The target is the thiol reductase thioredoxin from Oceanospirillaceae.

Target sequence: MDNTDIRLSSNGHSYPQPLAVAWFSARWCAPCKQLAPIIDRIKSAYQDRLHIEKIDVDDQPELAAEFGVRAVPTLVLISRKKVLSFTVGATPYSELSQWIDRYLDESGN

Starting nanobody, numbered sequentially rather than by an antibody scheme: DVQLQESGGGLVQAGGSLRLSCAASGSLDDFLVVGWWRQAPGKEREFVARINVRGSIKLADSVKGRFTISIDSAENTLALQMNRLKPEDTAVYYCFAFDVKPYWGQGTQVTVSS

Computed backbone of the complex, before any changes:
């Protein structure tokens, strides 16, 4: 009980929420399938600095509408219960990496 | 992870009322969206109501004027007040929350007899 509480306290409850991406996708969406290996590279590069969650718009249509998602794939960048930015398709890895870095760098040192 | 637990379901006559509650293991104030979805036998799960982080409420057209969604911050529960219930409201009702990923409760059965 004691040792796990210390690590959890360090990782989430006493500090700002980590940076996260809500990835709105659909099973019928070919560009979404093309994006998948790029997302895998992003996960590997950012590890614990970024959480990525895939959201199927057919399973969660009102959630997609809540965030103004009108096309797939759409990536929504979230931190501290706030939407920071979003992007719809585009140059995959290098542009996504630059987009994410913009907001990681704003978190400071 | 967050645990969501629904309660308040049951059998009620058409025209009656029920109040559903959802308790969360974490603070409901930590979510961008909280709400209710339902699934009737043989149908896909459908939206009922949600509250977003700004306090804005959205209700499905089929329940507007009959259902009210609210958060009790003191009890840390999400509520759905269901009035003038119809047989068409018969479904399993699921509590829903979203912070960076979706969370679902196990569901509570509501049955409206004619």
């Amino acid at each position: 009980m004691d040792n796990t509480d210390i690590r959890l306290s360090s990782n989430g409850h006493s500090y700002p929420q980590p940076l996260a991406v809500a990835w709105f996708s659909a099973r019928w969406c070919a560009p979404c399938k093309q994006l998948a290996p790029i997302i895998d590279r992003i996960k590997s590069a950012y590890q614990d600095r970024l959480h990525i969650e895939k959201i199927d718009v057919d399973d969660q249509p009102e959630l997609a509408a809540e965030f103004g998602v009108r096309a797939v794939p759409t990536l929504v960048l979230i931190s501290r219960k706030k939407v920071l930015s979003f992007t719809v398709g585009a140059t995959p890895y290098s542009e996504l990496s630059q987009w994410i870095d913009r907001y990681l760098d704003e978190s400071g040192n | 992870d967050v645990q969501l637990q629904e309660s308040g379901g049951g059998l009620v006559q058409a025209g009656g009322s029920l109040r559903l509650s959802c308790a969360a293991s974490g603070s409901l104030d930590d979510f961008l969206v909280v709400g209710w979805w339902r699934q009737a036998p043989g149908k896909e799960r459908e939206f009922v109501a949600r509250i977003n982080v700004r306090g804005s409420i959205k209700l499905a057209d089929s329940v507007k004027g009959r259902f009210t969604i609210s958060i009790d911050s003191a009890e840390n529960t999400l509520a759905l007040q269901m009035n003038r219930l119809k047989p068409e409201d018969t479904a399993v009702y699921y509590c829903f929350a979203f912070d960076v990923k979706p969370y679902w409760g196990q569901g509570t059965q509501v049955t409206v007899s004619s």

All structures and effects reported here come from a computer model's assessment of the interface, not from measurement.

## Variant 1: positions 32, 58 and 98

With L32V in CDR1, K58R in CDR2 and F98Y in CDR3, predicted affinity fell below that of the starting nanobody. The model could not place the variant reliably, so only the old contacts offered clues. The binder's L32 had rested against the target's F67, I78 and K81, its F98 against I55, L63, F67 and I78, and its K58 had formed a salt bridge with E62. Shortening leucine or adding a hydroxyl to phenylalanine may have suited that hydrophobic surface poorly. The starting design remained the template, meaning the best design so far.

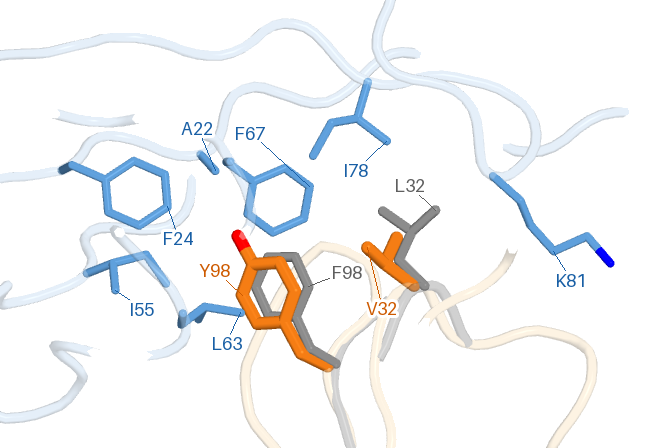
F98Y and L32V laid onto the earlier pose near the target's L63, F67 and I78, with old side chains gray, new ones orange and target residues blue. Throughout, dashed lines are the polar contacts of just the one model drawn; the description keeps to bonds found in a majority of the models.

## Variant 2: positions 26, 28 and 29

The CDR1 edits G26V, L28F and D29E raised predicted affinity, and all three entered the template. The pose shifted, and V26 lay against the target's H13, where glycine had made no lasting contact. E29 kept the backbone hydrogen bond to the target's K81, while position 28 had no stable partner before or after. Valine's added nonpolar surface was a plausible contributor, though it was not tested alone.

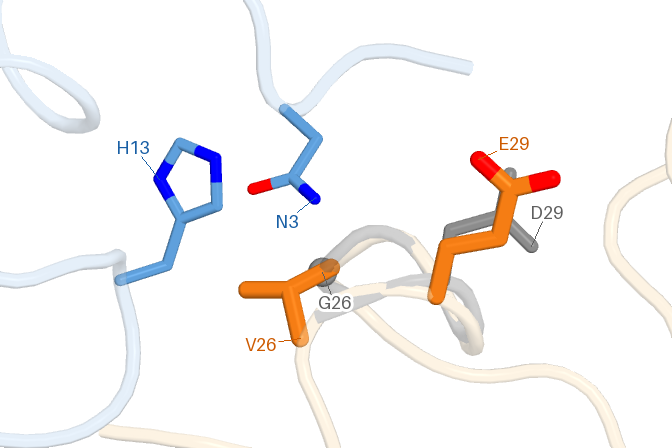
G26V and D29E with the target's N3 and H13, the old binder laid onto the new pose.

## Variant 3: positions 96 and 102

A variant carrying F96M and P102I in CDR3 was predicted to bind far more tightly and became the template. Proline had leaned on the target's charged E53, whereas isoleucine reached Q60 and L63, giving a hydrophobic side chain a hydrophobic partner. That may have mattered more than position 96, which only grazed the target with either residue. The gain came even though the binder's V100 lost contact with the target's Y15.

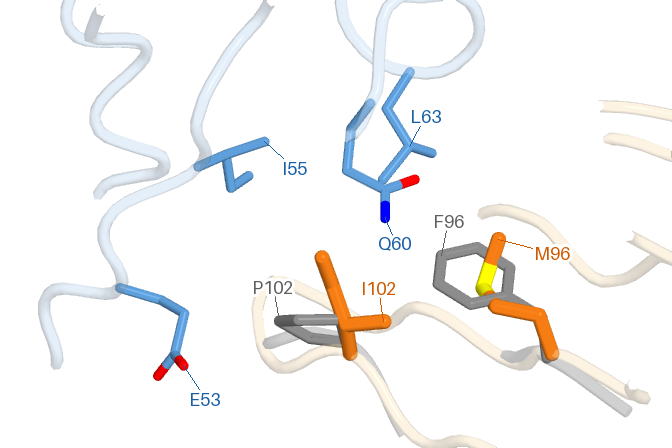
P102I and F96M with the target's E53, I55, Q60 and L63.

## Variant 4: positions 33, 53 and 56

Combining V33L in CDR1 with V53D and S56E in CDR2 was predicted to be harmless but no real help, so the template was kept. Leucine met the target's L63 and E66 just as valine had. Position 53 still only brushed the target's K81, and position 56 stayed clear of the interface. The binder's V100 regained the target's Y15, with no evident benefit.

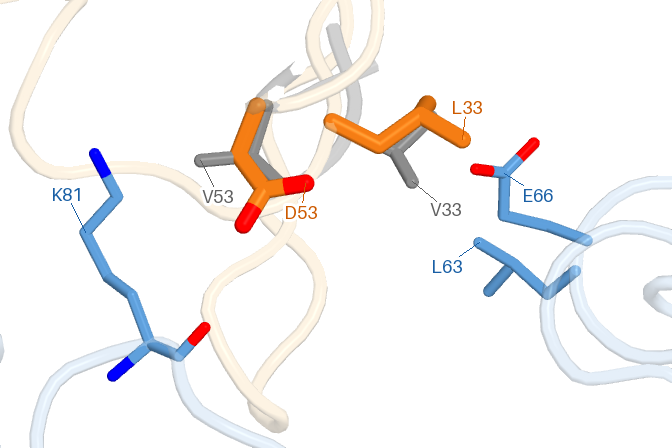
V33L and V53D with the target's L63, E66 and K81.

## Variant 5: positions 30 and 32

Predicted affinity fell sharply with the CDR1 edits D30T and L32V, which were dropped. No dependable pose emerged. D30 had only skimmed the target's H13 and K81, while L32 had been seated against F67, I78 and K81. Since variant 1 also carried L32V and also lacked a clear pose, valine may have been too short for this site.

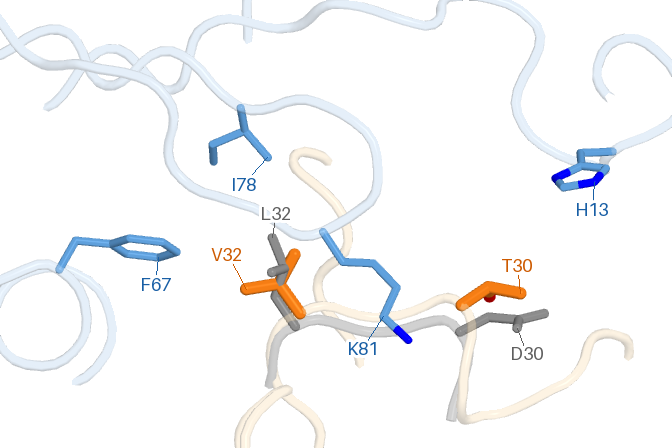
L32V and D30T with the target's H13, F67, I78 and K81.

## Variant 6: positions 100 and 103

The pair V100F and Y103S in CDR3 was predicted to be harmful and was not kept. Valine had fitted against the target's A20, A22 and I78. In a shifted pose, the larger phenylalanine kept A20 but otherwise lay along Q17, P18 and H51, suggesting that it was too bulky for the original spot. Serine lost both the hydrogen bond and the packing that Y103 had provided at the target's S14.

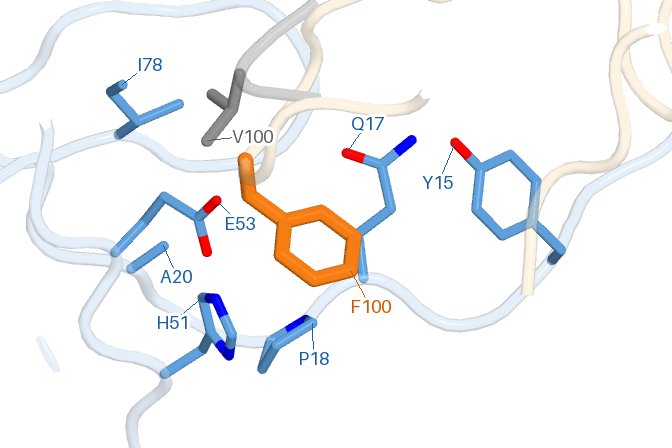
V100F with the target's Q17, P18, A20, H51 and I78.

## Variant 7: positions 30, 101 and 102

With D30H in CDR1 and K101T and I102A in CDR3, the nanobody was predicted to bind more weakly, and the template stood. The pose moved, and position 30 stayed peripheral. Threonine exchanged lysine's contact with the target's E53 for a hydrogen bond to H51. Alanine no longer reached the target's Q60 and L63, a loss that probably outweighed the new polar contacts, including one from the binder's D99 to the target's Y15.

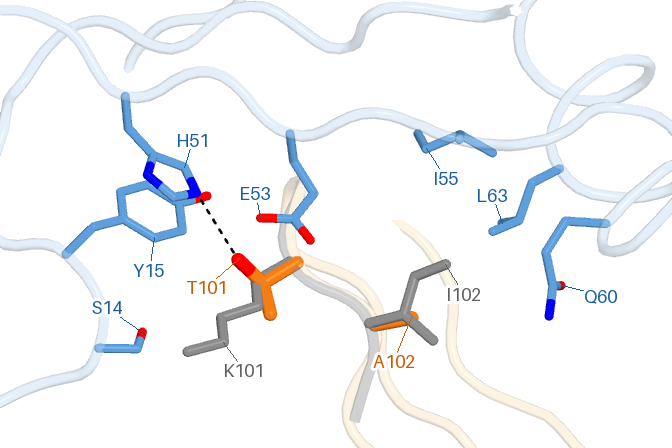
K101T and I102A with the target's H51, E53, Q60 and L63.

## Variant 8: positions 50, 98 and 100

R50Y in CDR2, together with F98I and V100I in CDR3, brought a large fall in predicted affinity and was set aside. The model found no convincing arrangement of the complex. Neutral tyrosine could not reproduce arginine's salt bridge to the target's E66. The isoleucines kept hydrophobic character but changed the shapes presented to the target's I55, L63 and F67 and to its A20, A22 and I78. Any of the three edits could have been responsible.

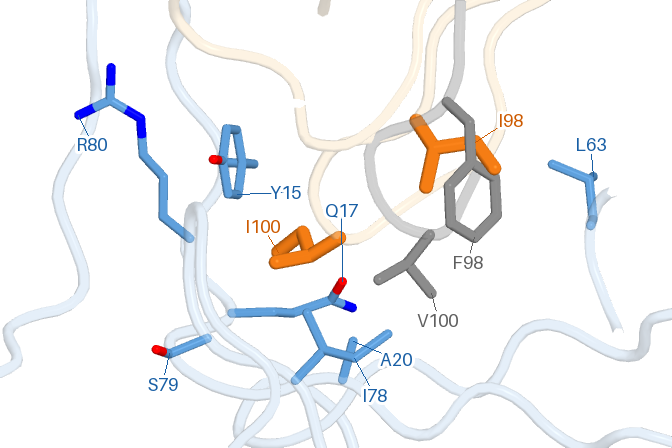
V100I and F98I with the target's A20, L63 and I78.

## Variant 9: positions 31 and 32

The CDR1 edits F31I and L32F were predicted to be very harmful, leaving the template unchanged. Position 31 stayed at the margin, near the target's K81. F32 retained the target's F67 and K81 but traded I78 for K82 and V83, and in the altered pose the binder's V100 also left I78. The ring may have been too large to sit as leucine did, and a new salt bridge from the binder's D30 to K81 did not compensate.

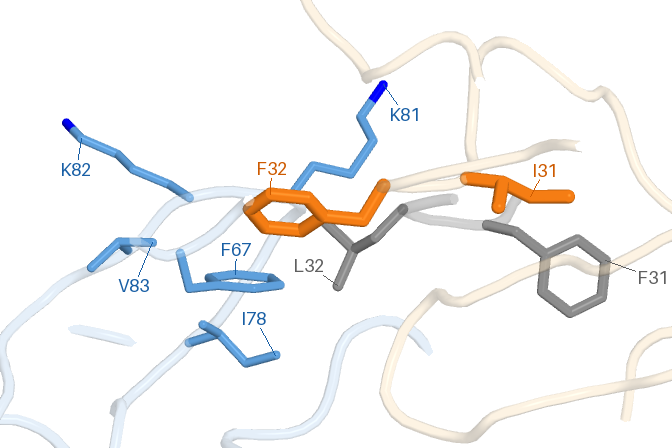
L32F and F31I with the target's F67, I78, K81, K82 and V83.

## Variant 10: positions 31, 53 and 56

Predicted affinity rose with F31M in CDR1 and V53D and S56E in CDR2, and this variant became the template. The edited residues explained little: M31 hardly met the target's K81, E56 had no regular partner, and D53 sat near the like-charged E66.

The pose shifted, however. The binder's R54 gained a salt bridge to the target's E66, its framework S25 a backbone-to-backbone hydrogen bond with S9, and its K101 a contact with H51. Variant 4 had carried the same CDR2 edits without benefit, so the difference lay in adding F31M, omitting V33L, or both.

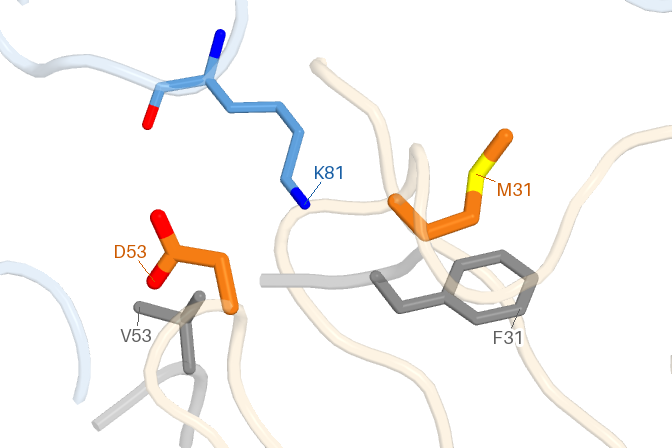
V53D and F31M with the target's K81.

## Variant 11: positions 50, 96 and 103

A variant with R50H in CDR2 and M96V and Y103L in CDR3 was predicted to bind much more weakly and was discarded. None of the new side chains held a contact. Histidine, shorter than arginine and mostly neutral, lost the salt bridge to the target's E66, leucine lost the hydrogen bond to S14, and valine gave up a faint touch on L63. As the pose changed, the binder's K58 also parted from the target's E62.

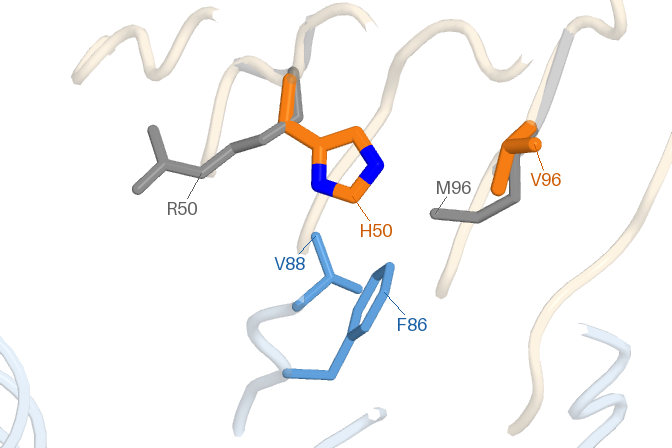
R50H and M96V with the target's F86 and V88, the old binder laid onto the new pose.

## Variant 12: positions 27 and 52

S27D in CDR1 and N52H in CDR2 lowered predicted affinity steeply, and neither was retained. The pose was too uncertain to read. S27 had only grazed the target's L8, but N52 had both nestled against E66 and hydrogen-bonded to it. A bulkier imidazole may have disturbed that arrangement, although the added charge at position 27 could also have contributed.

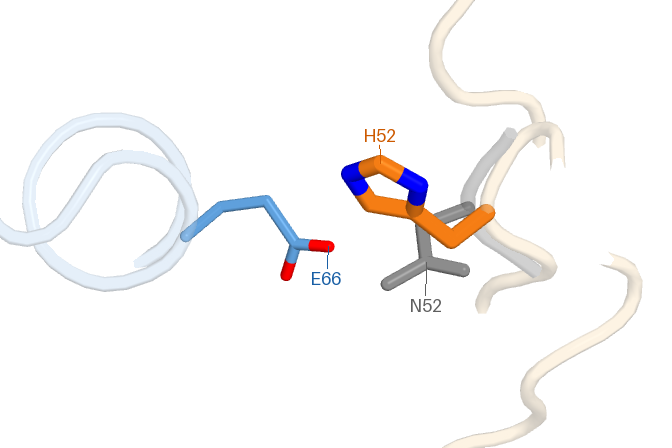
N52H with the target's E66.

## Variant 13: positions 26, 30 and 103

Together, V26L and D30Y in CDR1 and Y103R in CDR3 were predicted to be harmful, so the template stayed. In a shifted pose, position 26 moved from the target's G12 to Y15, while Y30 and R103 made only glancing contacts. The binder's S25 lost its hydrogen bond to the target's S9, and both D99 and position 103 lost theirs to S14. New bonds to the target's Y15 and E53 apparently did not make up for these.

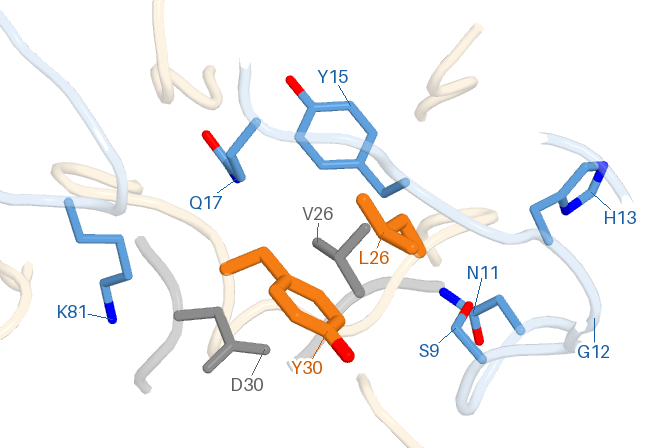
D30Y and V26L with the target's S9, G12, Y15, Q17 and K81.

## Variant 14: positions 30, 50 and 53

Predicted affinity fell with D30E in CDR1 and R50T and D53L in CDR2, and they were not carried forward. E30 remained marginal. Leucine removed the negative charge beside the target's E66 and settled against K81, which looked favorable in itself. But threonine could not replace arginine's salt bridge to E66, and the binder's K58 again lost the target's E62. These lost charge pairs were the likelier cause.

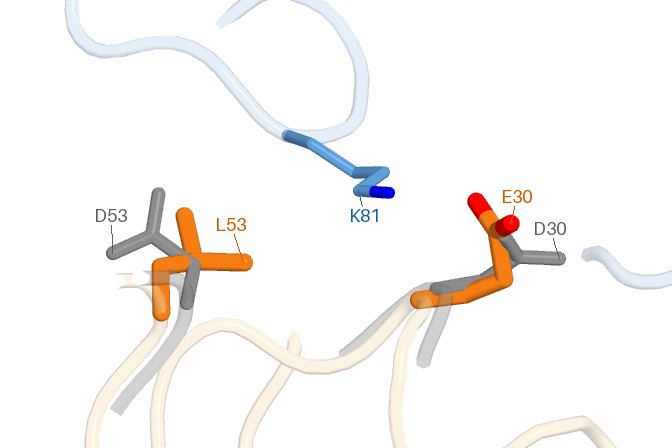
D30E and D53L with the target's K81.

## Variant 15: positions 100 and 102

The CDR3 edits V100Q and I102P gave a nanobody predicted to bind far more weakly than the template, which was retained. Polar glutamine kept the target's A20 but lost A22 and I78. Proline returned to the target's E53, abandoning Q60 and L63, which fitted the reading of variant 3. The pose also moved, breaking the links from the binder's R54 to the target's E66 and from its D99 to S14.

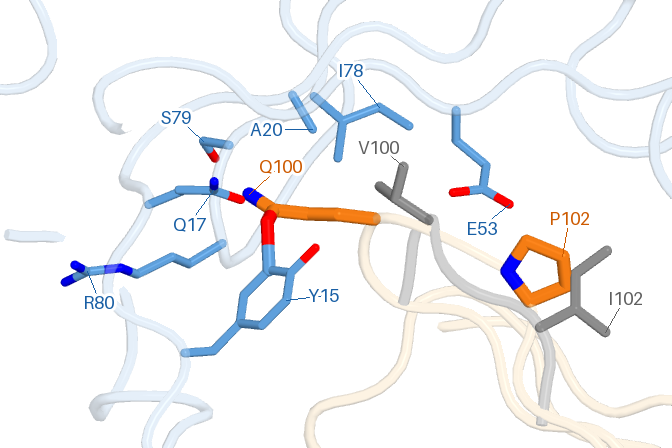
V100Q and I102P with the target's A20, E53 and I78.

## Variant 16: positions 29, 98 and 103

E29S in CDR1 with F98I and Y103A in CDR3 was predicted to be strongly harmful and was rejected. No trustworthy pose was obtained. E29's hydrogen bond to the target's K81 involved backbone, so it might have survived the edit, but alanine could not supply tyrosine's bond to S14. As in variant 8, isoleucine may have been a poor substitute for a flat ring across the target's I55, L63 and F67.

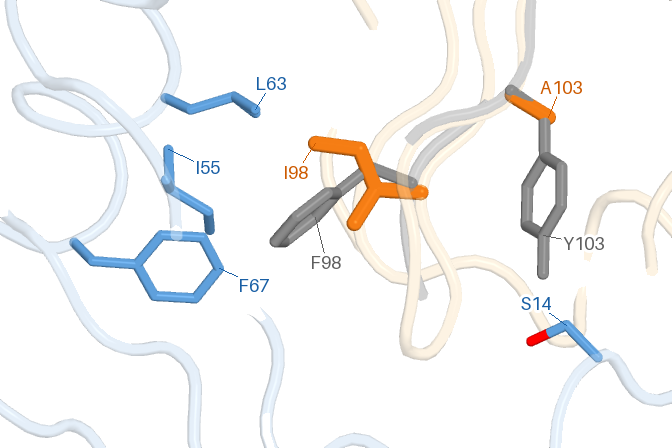
F98I and Y103A laid onto the earlier pose, with the target's S14, I55, L63 and F67.

## Variant 17: positions 30 and 99

With D30F in CDR1 and D99Y in CDR3, predicted affinity declined, and the template held. F30 merely skimmed the target's S9 and K81. D99 had hydrogen-bonded to the target's S14 and, through backbone, to Y15, whereas tyrosine lay against Q17, I78 and K81. The shifted pose also cost the binder's S25 and Y103 their hydrogen bonds, suggesting that extra aromatic surface could not replace this polar network.

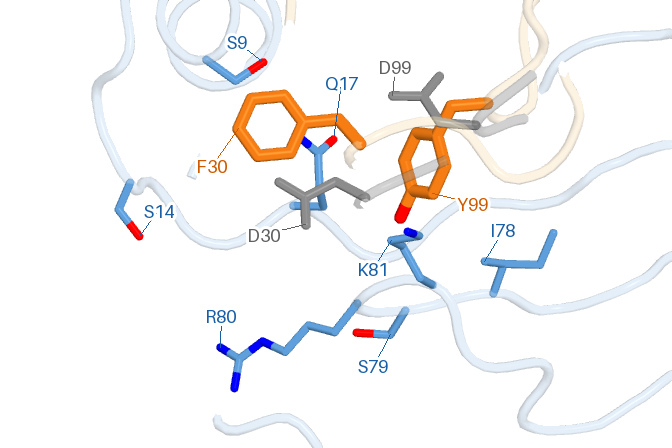
D99Y and D30F with the target's S9, S14, Q17, I78 and K81.

## Variant 18: positions 32 and 102

L32P in CDR1 and I102V in CDR3 were predicted to weaken binding greatly and were left out. Proline kept the target's K81 but lost F67 and I78, and valine kept Q60 but lost L63. Both smaller side chains thus gave up their hydrophobic partners, a probable reason for the fall. The salt bridge from the binder's R54 to the target's E66 also disappeared.

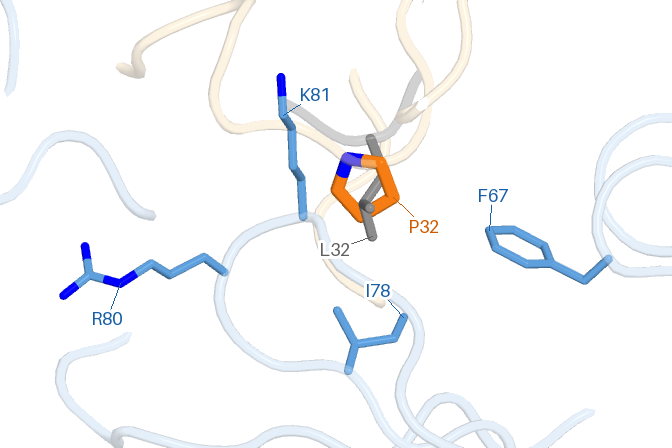
L32P with the target's F67, I78, R80 and K81.

## What the predictions favor

The best design overall was variant 10, carrying G26V, L28F, D29E, F31M, V53D, S56E, F96M and P102I. It was predicted to bind far more tightly than the starting nanobody, and its interface was modelled with confidence.

Final sequence: DVQLQESGGGLVQAGGSLRLSCAASVSFEDMLVVGWWRQAPGKEREFVARINDRGEIKLADSVKGRFTISIDSAENTLALQMNRLKPEDTAVYYCMAFDVKIYWGQGTQVTVSS

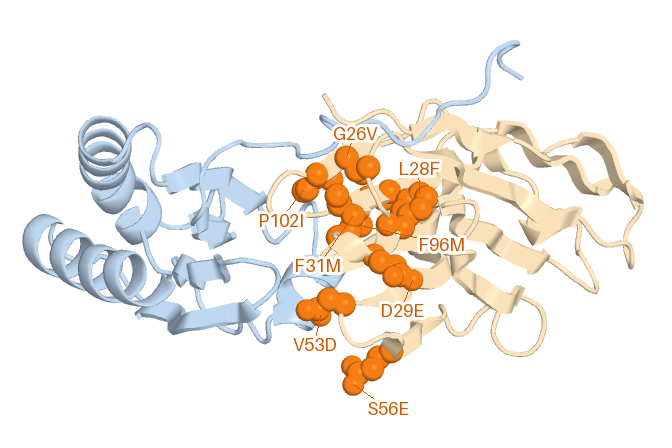
The whole final complex, with the target pale blue, the binder pale orange and side chains that differ from the start as orange spheres.

Because edits came in groups, preferences at single positions remained inferences. The predictions favored closely fitted hydrophobic side chains on the binder: leucine at 32 against the target's F67 and I78, phenylalanine at 98 across I55, L63 and F67, valine at 100 against A20, A22 and I78, and isoleucine at 102 reaching Q60 and L63.

Around that core, they favored positive charge and hydrogen-bond donors facing the target's acidic helix, with the binder's R50, N52 and R54 at E66 and its K58 at E62. The target's loop from S9 to Y15 was best served by hydrogen bonds from the binder's S25, D99 and Y103, with V26 resting alongside.

Binder positions 31, 53 and 56 appeared more tolerant. The changes to avoid, by these predictions, were shrinking or enlarging the core side chains, adding polarity among them, removing R50, and trading the hydrogen bonds at 99 and 103 for bulk or a shorter reach.